Q: The target is a DUF3617 family protein from Sphingomonas, with this sequence: MTGRVRYAFLGVALTAAAPATLLSQIAPGLWEFSGPRNAPVRRVCLREPEVLARVEHQRRNCTQSIVRNDSITAIVDYTCPGAGFGNSKITMLTPRSMRIETQGISGEAPFAYVVQARRIGPCPAH

The starting binder is a nanobody, numbered sequentially along its chain: DVQLQESGGGLVQAGGSLRLSCAASGSITSFNNVGWWRQAPGKEREFVARISLSGITNLADSVKGRFTISIDSAENTLALQMNRLKPEDTAVYYCFAMLGGFYWGQGTQVTVSS

A: All structures and binding effects discussed here are computed predictions, not laboratory measurements.

Q: Binder N32 lies against target N87, G100's backbone hydrogen-bonds to target Q103, and F102 covers target G104, I105 and P110. Does the N32D/G100I/F102I design lose affinity?

A: Yes, it is predicted to. No reliable binding position emerges, so the loss cannot be traced to any one change. The starting nanobody remains the working design.

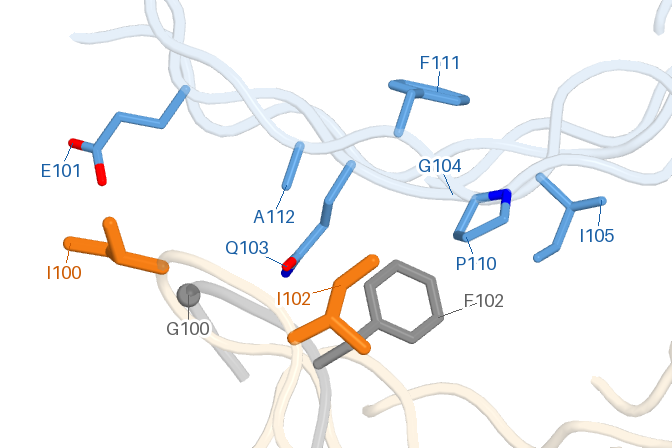
F102I and G100I near target Q103, I105 and P110, with old side chains gray, new ones orange and target residues blue. Throughout, dashed lines are the polar contacts of just the one model drawn; a bond that most other predictions lack is treated as absent in the text.

Q: Binder I56 only grazes target S65, D77 and T79. I56K: keep or toss?

A: Toss; predicted binding worsens. Lysine might seem a natural partner for the acidic D77, but the modelled complex is too uncertain to show any pairing.

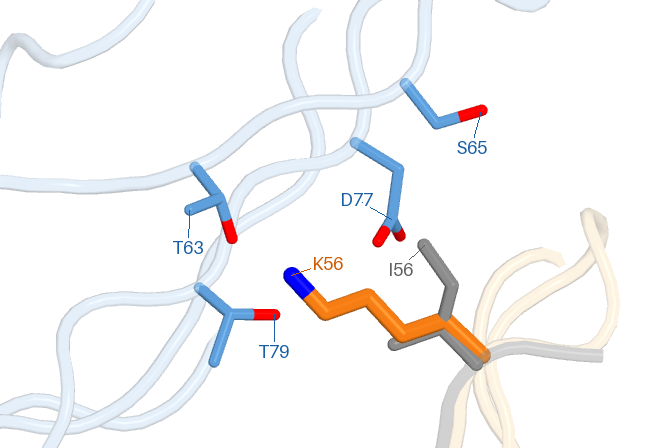
I56K laid onto the working design's pose, near target S65, D77 and T79.

Q: Binder R50 forms a salt bridge with target D77, hydrogen-bonds to T79 and rests on F85. Binder N32 meets target N87, while S54 and L99 brush target S65 and Q103, respectively. Is my colleague right that N32F/R50Y/S54N/L99P binds more poorly?

A: Yes, according to the prediction, which leaves the new contacts unresolved. Tyrosine cannot replace arginine's charge, a plausible cost, though the other changes may contribute.

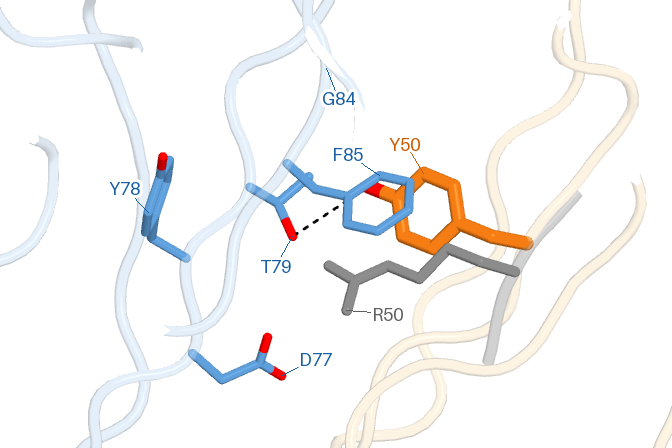
R50Y near target D77, T79 and F85.

Q: Binder T29 has no stable contact, N58 hydrogen-bonds to target T79, M98 touches target F85, Q103 and G104, and G100 bonds to that Q103. What happens with T29L/N58D/M98V/G100A?

A: Predicted binding deteriorates. The binder cannot be placed with confidence, and the cause is unclear.

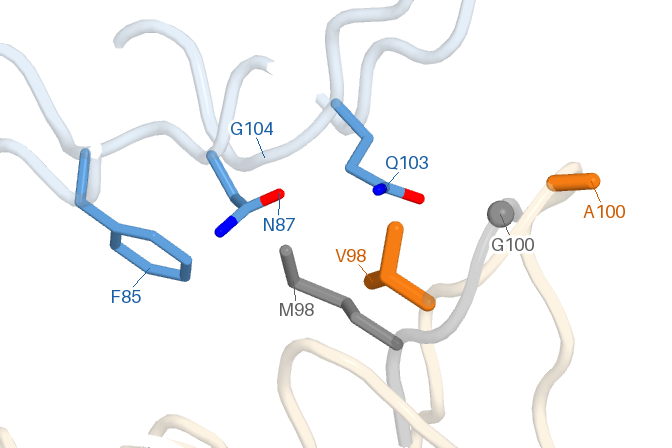
M98V and G100A near target F85, Q103 and G104.

Q: Back to binder I56, with its light touch on target S65, D77 and T79. Tell me if I56V compromises binding.

A: No, predicted binding is intact. Valine still skims S65 and T79, so isoleucine's extra carbon seems dispensable here. With no gain, the working design keeps I56.

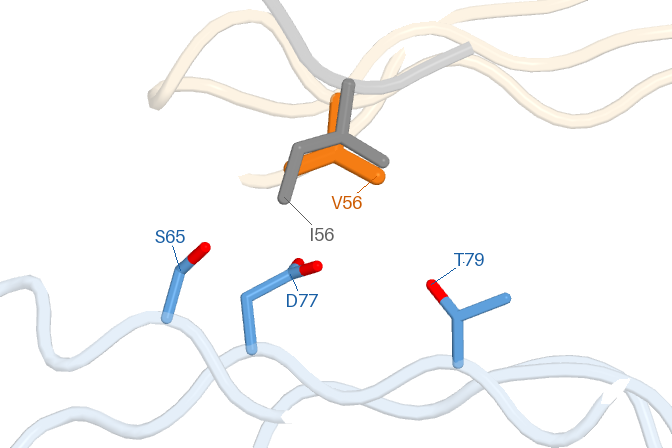
I56V near target S65, D77 and T79.

Q: Binder N32 sits against target N87. Does N32Q alone lose affinity?

A: Yes, computed affinity drops, and no dependable pose is found. Glutamine keeps the amide but adds a carbon, which suggests that length matters at this CDR1 position.

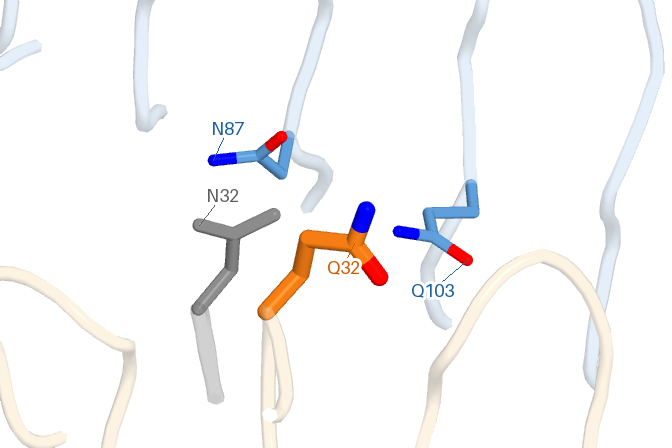
N32Q near target N87 and Q103.

Q: Binder S54 brushes target S65, N58 bonds to target T79, and the backbones of G100 and G101 bond to target Q103. Keep or toss S54D/N58H/G100R/G101L?

A: Toss; predicted binding is far worse, with no clear placement. Glycine permits backbone shapes that other residues resist, so replacing both may distort CDR3, but that effect is not isolated.

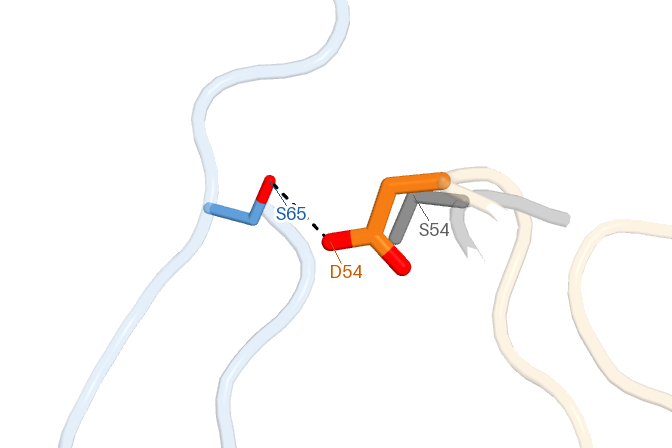
S54D near target S65.

Q: Binder M98 lies on target F85, Q103 and G104, while binder L99 grazes that Q103 and G100 bonds to it. My colleague expects M98V/L99R/G100A to bind more poorly. Is that so?

A: The prediction agrees, though it offers no trustworthy contacts. Every design replacing G100 so far has lost ground, which casts suspicion on that change without proving it responsible.

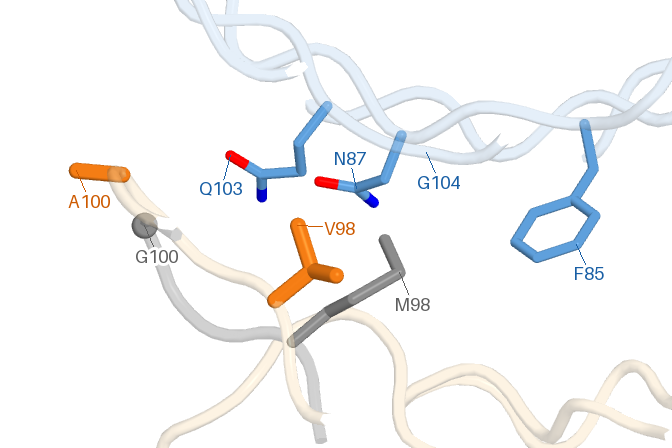
M98V and G100A near target F85, Q103 and G104.

Q: Binder N58 both touches and hydrogen-bonds to target T79. What happens with N58D alone?

A: Binding is expected to stay level. Aspartate keeps the hydrogen bond, probably because it offers a similarly placed oxygen, although the packing goes, as does binder R50's bond to T79. The working design keeps N58.

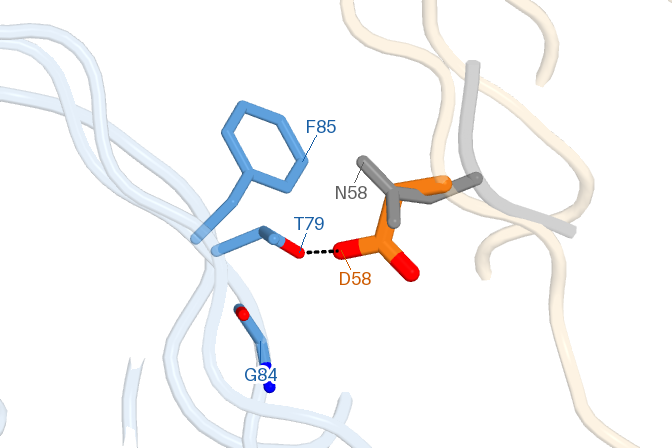
N58D near target T79, G84 and F85.

Q: Binder R50 engages target D77, T79 and F85 together. Tell me if R50K compromises binding.

A: Yes, modelled binding suffers, and the pose becomes uncertain. Positive charge alone appears insufficient. Arginine's flat guanidinium group can share hydrogen bonds among neighbors while lying against an aromatic ring, which lysine does poorly.

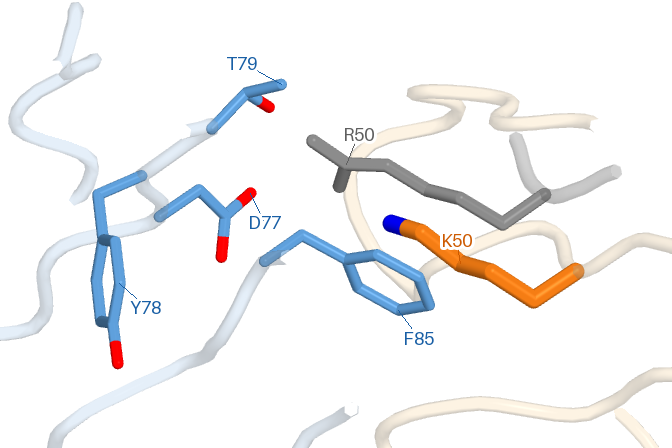
R50K near target D77, Y78, T79 and F85.

Q: Binder L99, in CDR3, makes only glancing contact with target Q103. Does L99R lose affinity?

A: No, it gains predicted affinity and joins the working design. The arginine has no lasting target contact, so contacts don't explain the gain; perhaps a charged residue suits an exposed spot better. The earlier M98V/L99R/G100A loss therefore probably arises from the other changes or the combination.

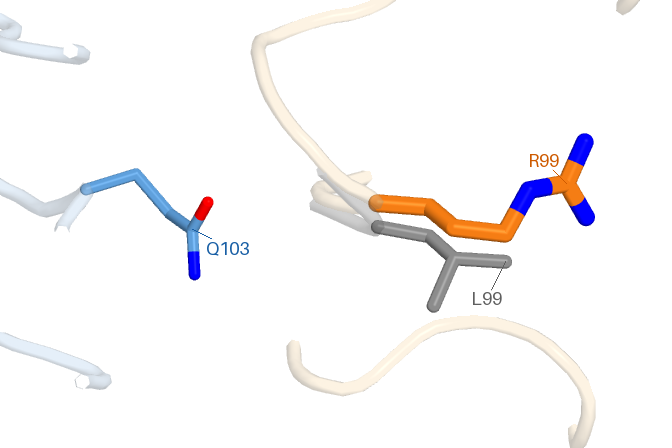
L99R near target Q103.

Q: Now binder N32 meets target N87, R50 holds target D77, T79 and F85, F96 also rests on that F85, and G100 skims target Q103. N32S/R50L/F96L/G100V: keep or toss?

A: Toss; computed binding falls sharply, leaving no credible pose. Removing the salt bridge and altering two partners of target F85 could be responsible, though the changes cannot be separated.

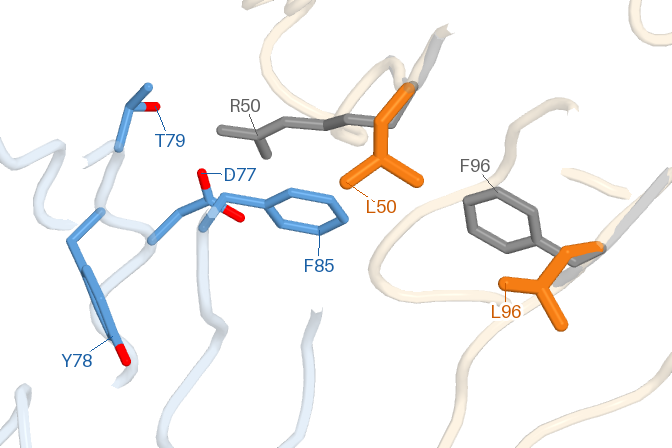
R50L and F96L laid onto the working design's pose, near target D77, T79 and F85.

Q: In the working design, I56 leans on target S65, T57 has no regular partner, and F102 covers target G104, I105 and P110. Does I56T/T57I/F102L bind more poorly, as my colleague thinks?

A: No, it is predicted to bind more strongly, and becomes the working design. T56 hydrogen-bonds to target D77, I57 makes no steady contact, and L102 retains target P110. In CDR1, N33 and the backbone of N32 now bond to target N87, while N33 leaves target D77 and F85. The new hydroxyl beside an acid may help, but no change earns sole credit.

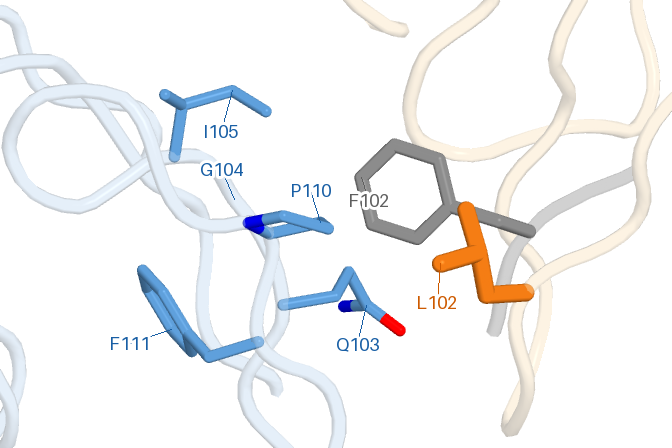
F102L near target G104, I105 and P110.

Q: Binder T29 has no stable contact, L53 lies against target D77 and N87, and N58 bonds to target T79 and touches F85. What happens with T29S/L53S/N58T?

A: Predicted binding deteriorates badly. S29 stays unengaged, S53 loses leucine's contacts, and T58 hardly reaches target T79. The CDR1 bonds to target N87 vanish, as does binder F47's backbone bond to target E108. A loosened CDR2 grip is a likely explanation.

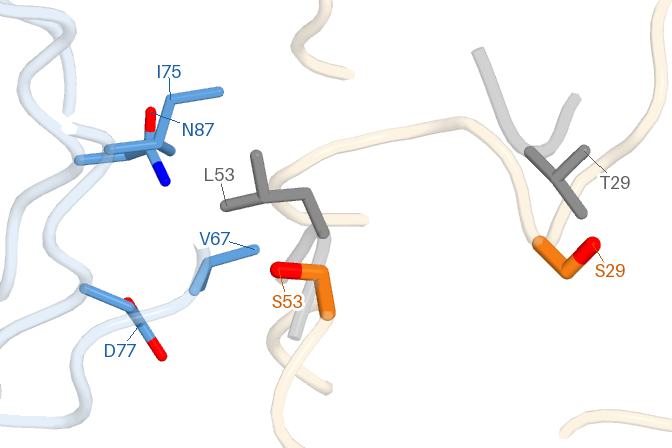
L53S and T29S, with target V67, I75, D77 and N87.

Q: Binder S54 and T56 both hydrogen-bond to target D77, and N58 to target T79. Tell me if S54Y/T56V/N58T compromises binding.

A: Yes, predicted binding weakens. Y54 reaches target V67, I75 and N87, V56 rests on target S65 and D77, and T58 keeps the T79 bond. The added packing may not repay the lost hydrogen bonds to D77 in this combination.

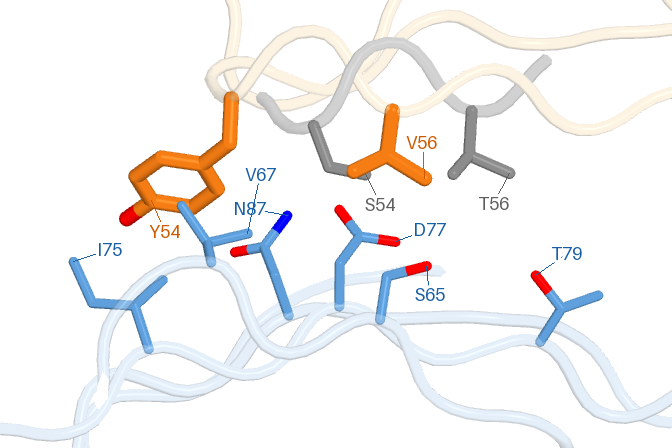
S54Y and T56V near target S65, V67, I75, D77 and N87.

Q: The working design still has T56 bonded to target D77. Does T56V alone lose affinity?

A: Yes, and the predicted loss is large. Valine only grazes target S65, D77 and T79, and the binder's hydrogen bonds to target N87 and E108 disappear too. Valine resembles threonine but has a methyl in place of the hydroxyl, so that hydroxyl probably matters in this setting.

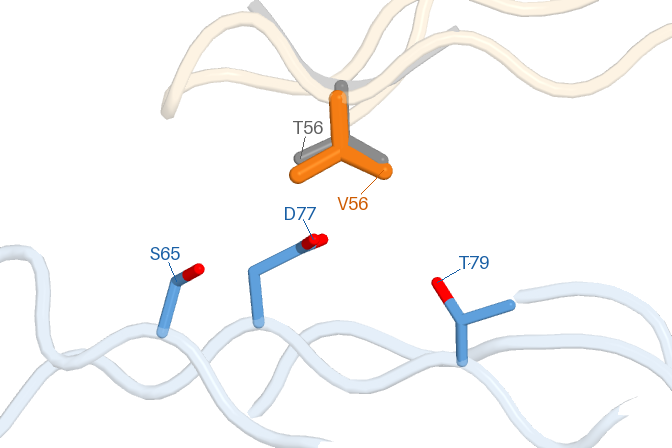
T56V near target S65, D77 and T79.

Q: Binder L53 touches target D77 and N87, S54 and T56 bond to that D77, and M98 lies on target Q103 and G104. L53I/S54Y/T56V/M98V: keep or toss?

A: Keep; predicted binding improves, making this the working design. I53 has no stable contact, Y54 covers target V67, I75 and N87, V56 meets target S65 and D77, and V98 fits against target Q103 and I105. Binder R45, in the framework, gains a salt bridge with target E108.

Tyrosine on a hydrophobic patch may offset the lost bonds to D77. Yet S54Y/T56V loses ground alongside N58T, so the difference presumably involves L53I, M98V, retaining N58, or some mixture.

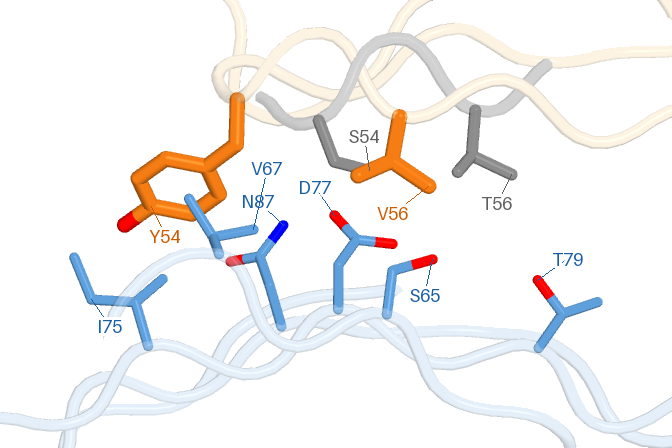
S54Y and T56V near target S65, V67, I75, D77 and N87.

Q: Which design is best overall?

A: This one, which is predicted to bind far better than the start and has a confidently modelled interface. It carries L53I/S54Y/I56V/T57I/M98V/L99R/F102L, giving: DVQLQESGGGLVQAGGSLRLSCAASGSITSFNNVGWWRQAPGKEREFVARISIYGVINLADSVKGRFTISIDSAENTLALQMNRLKPEDTAVYYCFAVRGGLYWGQGTQVTVSS

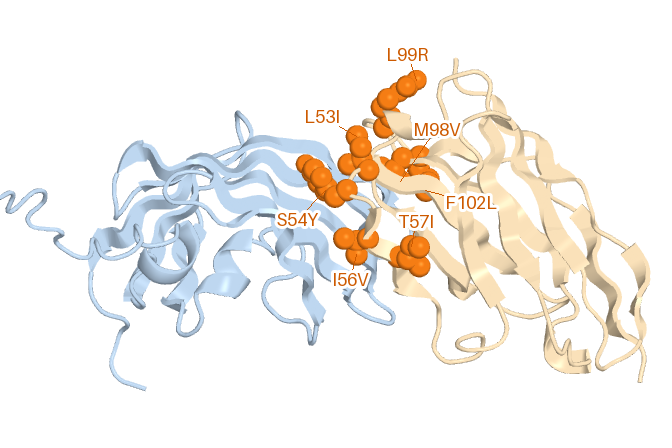
The whole final complex, with the target pale blue, the binder pale orange and side chains that differ from the start as orange spheres.

Q: What does this target want from a binder?

A: The predictions favor a polar center with hydrophobic packing around it, mostly on the target's strands. Arginine at binder position 50 engages target D77, T79, F85 and the Y78 backbone. Small polar residues support it: binder S52, N58 and N32 hydrogen-bond to target D77, T79 and N87, respectively. Binder N33 and the aromatic F47 and F96 surround target F85, while binder R45 pairs with target E108.

In CDR3, they favor glycine at 100 for its backbone bond to target Q103, and arginine over leucine at 99. The aliphatic V98 and L102 suit the patch around target I105 and P110. Position 56 depends on its neighbors: threonine is preferred beside binder S54, while valine works in the combination that includes binder I53, Y54 and V98.

They argue against replacing binder R50, even with lysine, lengthening N32 or putting lysine at 56. Designs that replace G100 or carry N58T also fare worse, though those changes only appear together with others.